Client: The site's standout residue is a helix arginine with acidic neighbors on one side and a hydrophobic patch on the other. It belongs to a bacterial DUF302 domain-containing protein.

My target is: MDLQTPYAFGKTVQSSFEETETKVRKELLQEGFGILTEIDVSRKFKEKLDRNFRKYVILGACNPAMAWEAFARELNIGTLLPCNVVVYETDDGSTAVMIMDPVAALALIGNPEISQLAGKVREKMERVLSVL

My starting nanobody is: QVQLQESGGGLVQAGGSLRLSCTASGRTIDDYNMGWFRQAPGKEREFVATVSSIDGDTDYADSVKGRFTISRDNAKNTVYLQMNSLKPEDTAVYYCAATVSRYARKEKLYEYWGQGTQVTVSS

Structure prediction before any mutation:
């Protein structure tokens, strides 16, 4: 099932959380995106607040060549990077994958060269979703 | 895409040390969590150690904590397992493996495996 917000797009799949997260990482790498940061949100809420939260991970995905181009054009873009991909378990036991929409989010910068780069990133992210 | 080759196994007396190496080819290990697994005769393959691609954090099976050290040298595309204070129960074929998954204890999530190197610890 396809999902969309003003700032993100993605889908649900029937695979488990762990299998889906691993597949997402593999397909991101195939498109040139390594994972630079990861935040296990469920673990953090348990550690910080002693509260249970659904399985949820935030992955900071980075394509180094594209990141280099972005920083060359807008040094402060690091406040909006890396491109986050989130994976979480839904209430029915399926898994959601949501990706920050770089076209929507990076439009705030107001730089046409960044907007063109964001379009290329979005195309790659759409390919990642298409094989999940 | 990633080919892994272990080396450094052999016969050693209890209390001794060995250093295993695993050299990757085909692709760099930069984006992979790297792990060591082992299989003793008549037993299932078990997790030994892992090192993260992101921050270099390590994790170990309880049976080897304090005795084994995993490390990685991305510039040489190589992962190491330093095994100290070896015991006869450490006798096994040791396998190097690579995964993109952060669930690095889970054997089934590793997609690339070496052929293994034999470690034999005599009493």
């Amino acid at each position: 099932m396809d999902l969309q917000t003003p700032y993100a797009f993605g889908k649900t799949v029937q695979s488990s959380f762990e299998e889906t997260e691993t597949k997402v990482r593999k397909e991101l790498l195939q498109e040139g995106f390594g994972i630079l940061t990861e935040i296990d949100v469920s673990r953090k809420f348990k550690e910080k607040l002693d509260r249970n939260f659904r399985k949820y991970v935030i992955l900071g995905a980075c394509n180094p060549a594209m990141a280099w181009e972005a920083f060359a054009r807008e040094l402060n873009i690091g406040t909006l990077l890396p491109c986050n991909v989130v994976v979480y378990e839904t209430d029915d036991g399926s898994t959601a994958v949501m990706i920050m929409d770089p076209v929507a989010a990076l439009a705030l910068i107001g730089n046409p060269e960044i907007s063109q780069l964001a379009g290329k990133v979005r195309e790659k992210m759409e390919r990642v979703l298409s094989v999940l | 895409q990633v080919q892994l080759q272990e080396s450094g196994g052999g016969l050693v007396q209890a209390g001794g040390s060995l250093r295993l190496s695993c050299t990757a080819s085909g692709r760099t290990i930069d984006d992979y969590n790297m792990g060591w697994f082992r299989q003793a005769p008549g037993k299932e393959r078990e997790f030994v150690a892992t090192v993260s691609s992101i921050d270099g954090d390590t994790d170990y099976a309880d049976s080897v904590k304090g005795r084994f050290t995993i490390s990685r040298d991305n510039a040489k595309n190589t992962v190491y397992l330093q095994m100290n204070s070896l015991k006869p129960e450490d006798t096994a074929v040791y396998y190097c493996a690579a995964t993109v998954s952060r669930y690095a204890r889970k054997e089934k999530l590793y997609e690339y495996w070496g052929q293994g190197t034999q470690v034999t610890v005599s009493s």

Consultant: All structures and binding effects here are computed, with nothing measured. That arginine is target Arg25. Numbering runs sequentially along each chain, with no antibody scheme, and your starting design is the baseline.

Client: Is the Val100Glu + Arg102Lys + Tyr103Met mutant a gain or a loss for binding?

Consultant: A large predicted loss. In CDR3, Val100 lies against target Arg25 and Lys26, Arg102 forms salt bridges with target Glu21 and Asp40, and Tyr103 hydrogen-bonds to Glu21. With all three replaced, no reliable binding mode emerges.

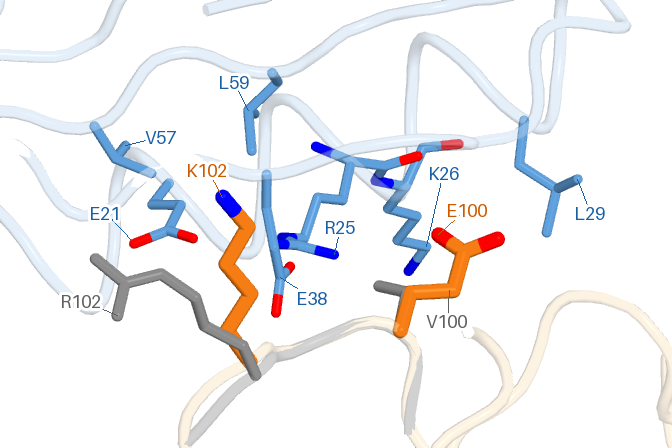
Arg102Lys and Val100Glu overlaid on the baseline pose near target Glu21, Arg25 and Lys26, with old side chains gray, new ones orange and target residues blue. Dashes in these pictures mark polar contacts in a single prediction; the description keeps to bonds found in a majority of the models.

Client: Would Ile54Thr + Arg102Lys make a stronger or weaker binder?

Consultant: Far weaker, by prediction, with no dependable pose. Ile54 in CDR2 rests on target Ile35, Leu36 and Glu38. Threonine offers less hydrophobic surface, and lysine lacks arginine's broad, flat tip, so either could contribute.

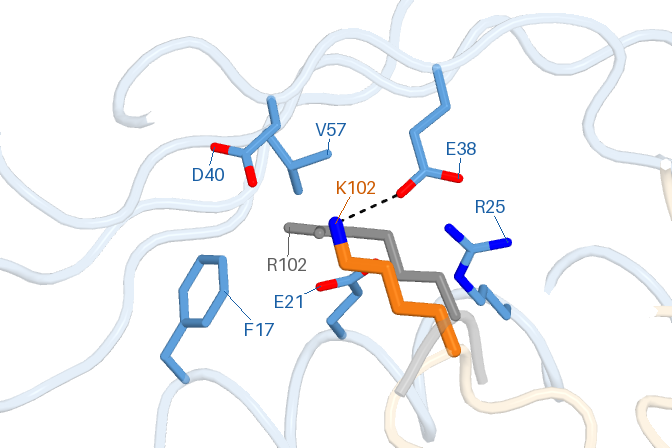
Arg102Lys beside target Glu21, Glu38 and Asp40.

Client: I'm worried Val100Ile + Arg102Met might wreck binding. Should I be?

Consultant: Yes, binding is predicted to worsen sharply, and the pose becomes uncertain. Methionine cannot form salt bridges with target Glu21 and Asp40, though the bulkier isoleucine may also matter.

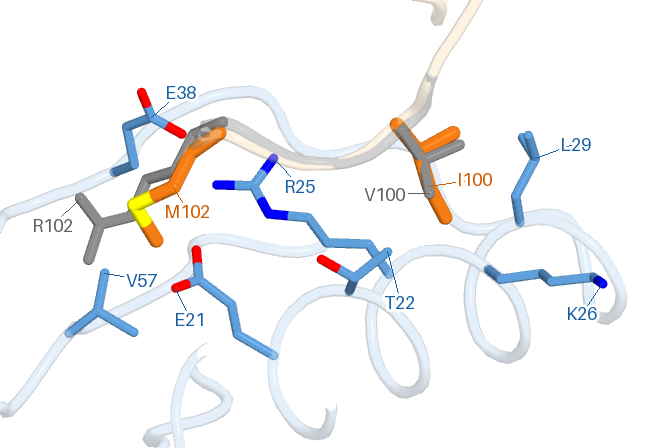
Arg102Met and Val100Ile overlaid on the baseline pose near target Glu21, Arg25 and Lys26.

Client: Might Tyr103Ile + Lys106Ser bind more poorly?

Consultant: Yes, much poorer binding is expected, without a settled pose. Tyr103 covers target Phe17 and Glu18, and isoleucine cannot supply its hydrogen bond to Glu21. Lys106 only grazes Glu18, making the tyrosine the likelier cause.

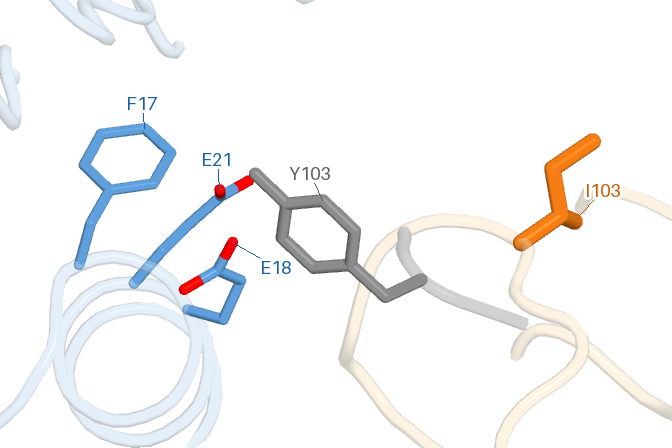
Tyr103Ile overlaid on the baseline pose near target Phe17, Glu18 and Glu21.

Client: Is Val100Leu + Arg102Gln + Tyr103Phe a gain or a loss?

Consultant: Seemingly a heavy loss, with no trustworthy pose predicted. The shapes are similar, but glutamine drops the charge and phenylalanine the hydroxyl, both of which suit acidic target Glu21. Leucine's share is unclear.

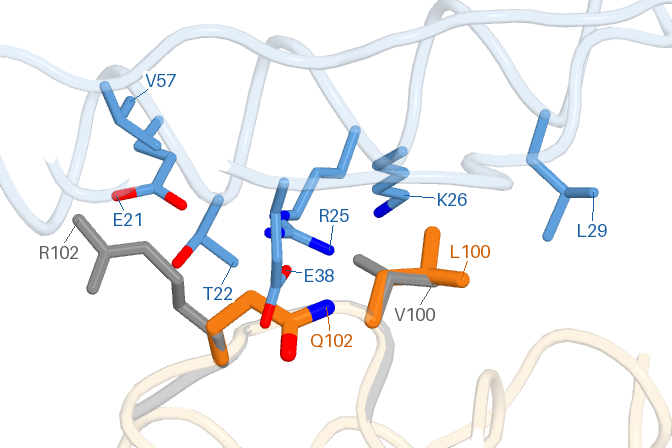
Arg102Gln and Val100Leu overlaid on the baseline pose near target Glu21, Arg25 and Lys26.

Client: With Ile54Tyr + Arg102Tyr + Leu109Tyr, stronger or weaker?

Consultant: Much weaker, as modelled, and no convincing complex forms. A neutral ring replaces Arg102 among the target's acids, probably a poor exchange. Leu109 only brushes target Thr22, and the three effects cannot be separated.

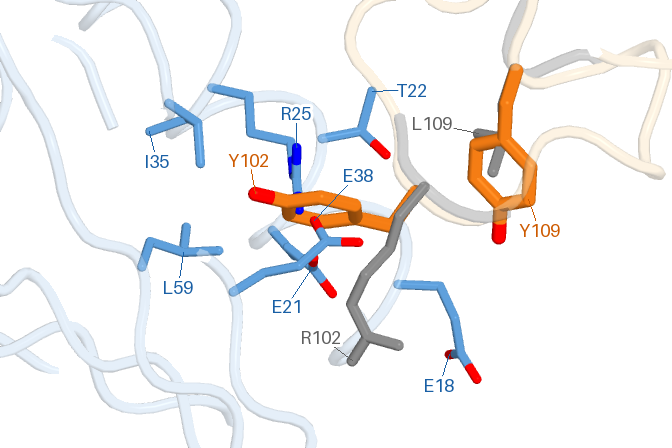
Arg102Tyr and Leu109Tyr overlaid on the baseline pose near target Glu18, Glu21 and Thr22.

Client: Should I worry about Val100Phe + Lys108Glu?

Consultant: Yes, predicted binding falls steeply, leaving no clear pose. Lys108 has no lasting target contact, whereas Val100's backbone hydrogen-bonds to target Arg25. A large ring might push that backbone away.

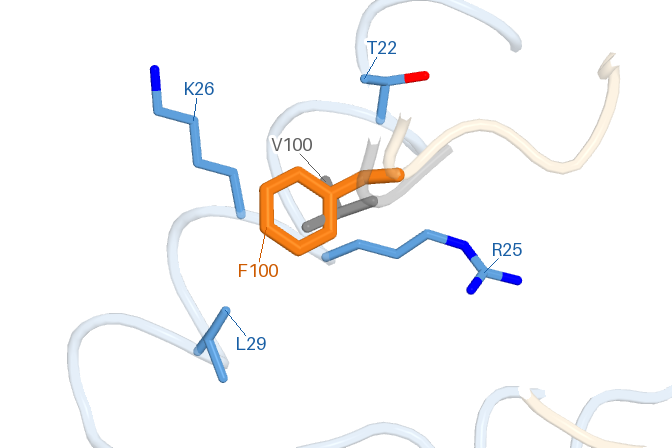
Val100Phe beside target Thr22, Arg25 and Lys26.

Client: Might Asp31Trp + Lys106Arg + Glu111Asp bind more poorly?

Consultant: No, it is expected to bind better, and becomes the baseline. In CDR1, Asp31 meets only target Leu29, while tryptophan spreads onto Gly34, Leu36 and Pro64 too, a nonpolar surface suited to its rings. Asp111 turns a glancing contact with target Lys26 into a salt bridge, and Arg106 still just skims Glu18. Either new interaction could explain the gain.

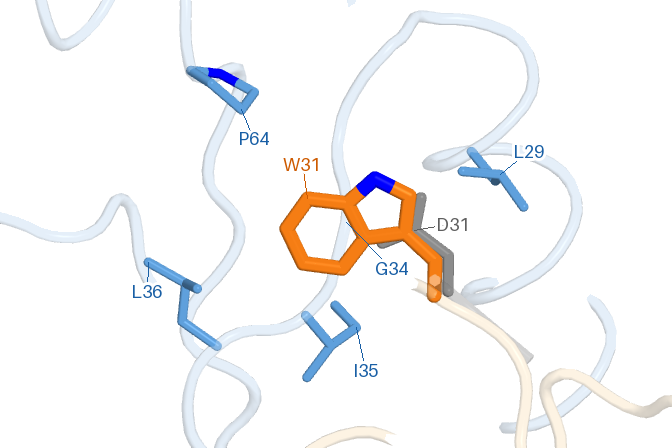
Asp31Trp beside target Leu29, Gly34, Leu36 and Pro64.

Client: How do you rate Tyr32Phe + Ile54Tyr + Tyr103Asn, gain or loss?

Consultant: A large predicted loss, with the placement unresolved. Tyr32 leans on target Leu29, which phenylalanine could plausibly manage. Crowding at target Leu36 from Tyr54, or Asn103 falling short of Glu21, seems more suspect.

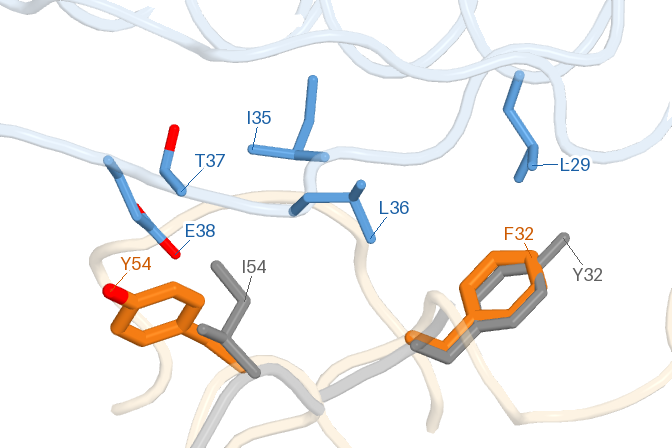
Ile54Tyr and Tyr32Phe beside target Leu29, Leu36 and Glu38.

Client: Would you call Arg27Asn + Arg102Lys stronger or weaker?

Consultant: Far weaker in the prediction. Lys102 keeps the salt bridges to target Glu21 and Asp40 but loses arginine's packing against Glu38 and Val57, suggesting that charge alone is insufficient. Asn27 also gives up faint CDR1 contacts with target Leu29 and Gln30.

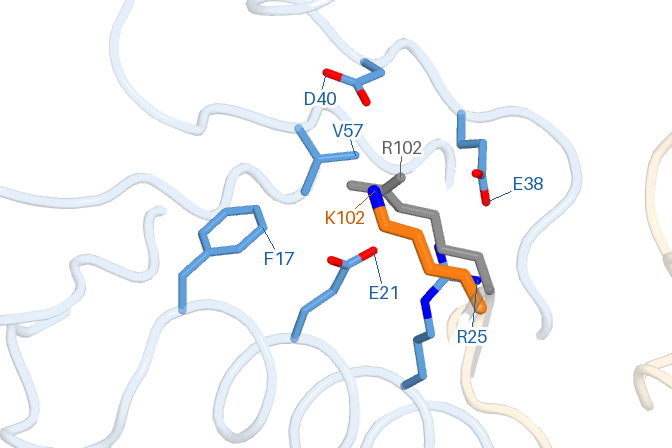
Arg102Lys beside target Glu21, Glu38, Asp40 and Val57.

Client: Could Val100Arg + Ser101Arg wreck binding?

Consultant: Yes, a severe drop is predicted, with no stable placement. Little Ser101 hydrogen-bonds to target Thr22. Two long, positive side chains probably crowd this helix and repel its Arg25 and Lys26.

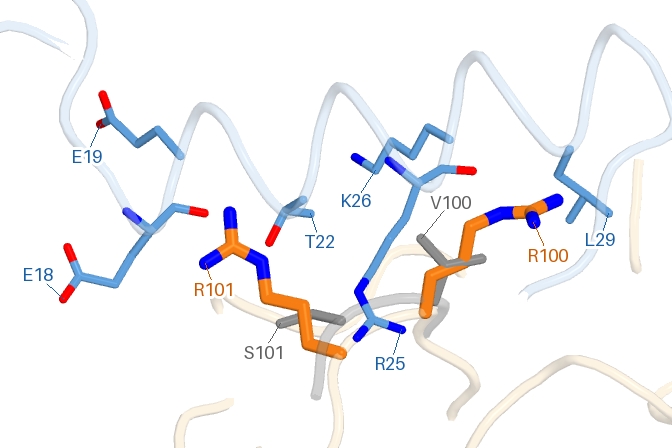
Val100Arg and Ser101Arg overlaid on the baseline pose near target Thr22, Arg25 and Lys26.

Client: Would you expect poorer binding from Arg27Thr + Val100Trp?

Consultant: Yes, far poorer binding is expected, and no pose stands out. Arg27 is peripheral, so I suspect tryptophan is too big for valine's spot against target Arg25 and Lys26.

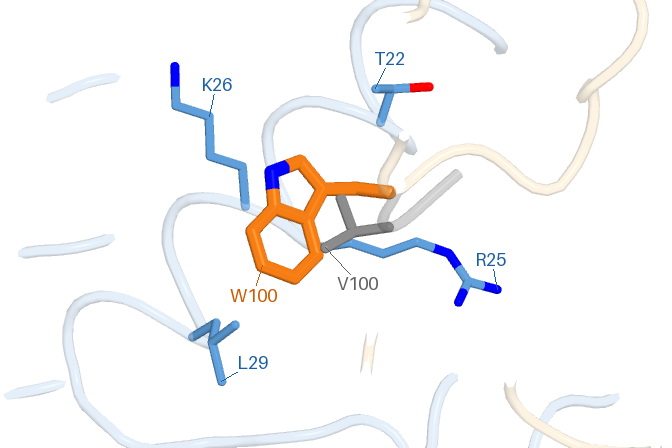
Val100Trp beside target Arg25, Lys26 and Leu29.

Client: In your view, is Trp31Asp + Leu109Tyr a gain or a loss?

Consultant: A predicted gain, making it the new baseline. Tyr109 settles against target Thr22 and hydrogen-bonds to Glu18, which also gains a salt bridge from binder Arg106. Those additions apparently outweigh position 31 shrinking back to target Leu29 alone.

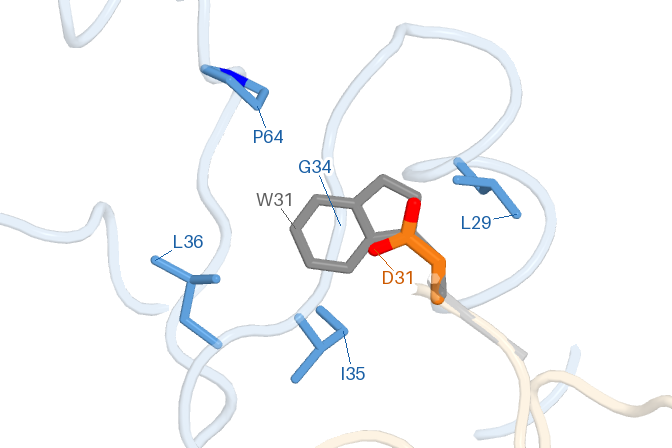
Trp31Asp beside target Leu29, Leu36 and Pro64.

Client: If Tyr103Ile + Tyr109Trp were made, stronger or weaker?

Consultant: Weaker, the prediction says. Trp109 contacts target Glu18, Glu19 and Thr22, and Ile103 still touches Glu18. However, the tyrosines' hydrogen bonds to Glu21 and Glu18 vanish, as does binder Arg106's salt bridge. Packing seems a poor substitute on this acidic helix.

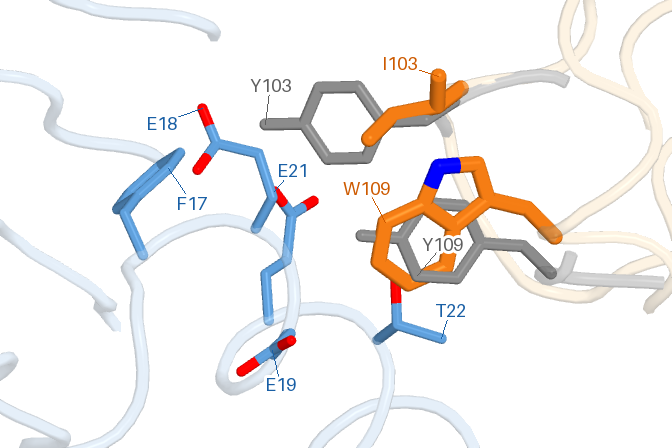
Tyr109Trp and Tyr103Ile beside target Glu18, Glu21 and Thr22.

Client: I'm uneasy about Arg102His + Asp111Arg. Should I be?

Consultant: Yes, binding is predicted to suffer badly, with no credible pose. Histidine is short and mostly neutral, ill suited to target Glu21 and Asp40, while Arg111 puts a like charge where aspartate pairs with target Lys26.

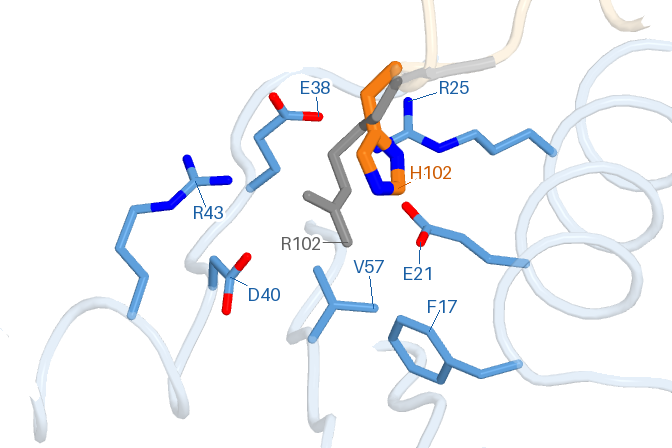
Arg102His overlaid on the baseline pose near target Glu21, Glu38 and Asp40.

Client: Might Asp31Trp + Arg106Lys bind the target more poorly?

Consultant: No, better binding is predicted, so this becomes the baseline. Trp31 extends from target Leu29 across Gly34, Ile35, Leu36 and Pro64, now with Tyr109 in place. Lys106 keeps the salt bridge to target Glu18 and adds packing there, so both may help.

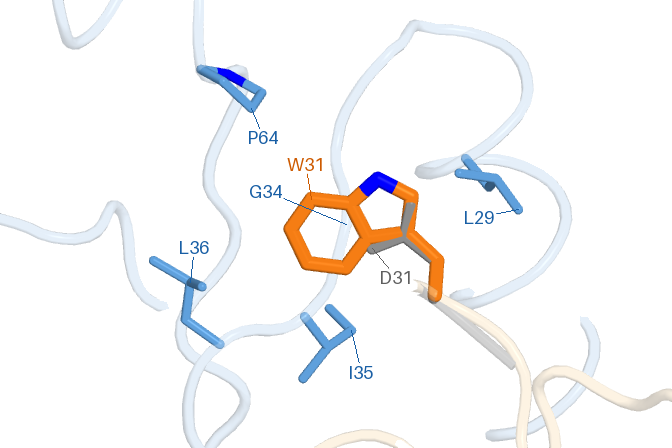
Asp31Trp beside target Leu29, Ile35, Leu36 and Pro64.

Client: And Trp31Val + Tyr103Arg, a gain or a loss?

Consultant: A large predicted loss. Valine reaches only target Leu29, which binder Arg27 now also meets. Arg103 gains a salt bridge to target Glu21, but binder Ser101 leaves target Thr22 and Lys106 loses its salt bridge, suggesting that CDR3 shifts.

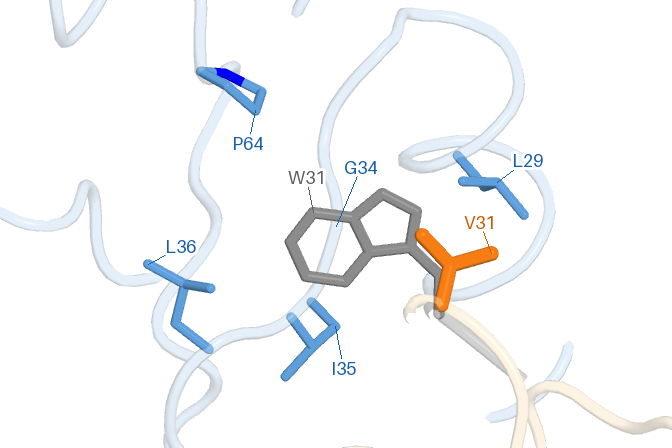
Trp31Val beside target Leu29, Leu36 and Pro64.

Client: Which design is best overall?

Consultant: The one carrying Asp31Trp + Leu109Tyr + Glu111Asp relative to the start. It is predicted to bind far better, with a confidently modelled interface.

Its sequence is: QVQLQESGGGLVQAGGSLRLSCTASGRTIDWYNMGWFRQAPGKEREFVATVSSIDGDTDYADSVKGRFTISRDNAKNTVYLQMNSLKPEDTAVYYCAATVSRYARKEKYYDYWGQGTQVTVSS

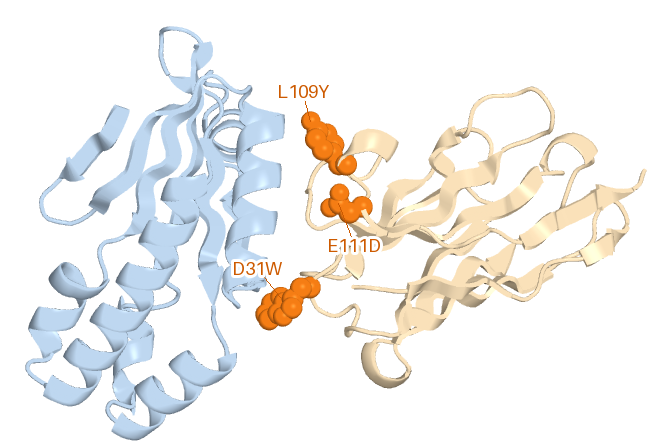
The final complex, with the target pale blue, the binder pale orange and the side chains that differ from the start as orange spheres.

Client: What does this target want from a binder?

Consultant: The predictions favor keeping the CDR3 core: compact Val100 against target Arg25 and Lys26, small polar Ser101 on Thr22, Arg102 reaching Glu21 and Asp40 despite nearby Arg25, and Tyr103 hydrogen-bonding to Glu21. Around it, they favor Tyr109 and a positive residue at 106 for target Glu18, and Asp111 for Lys26. The hydrophobic patch suits a broad aromatic at binder position 31, supported by Tyr32 and Ile54.

They argue against bulk or charge at 100 and 101, replacing Arg102 even with lysine, and giving up the tyrosine hydrogen bonds. Every mutant combines several mutations, so these individual preferences remain inferences.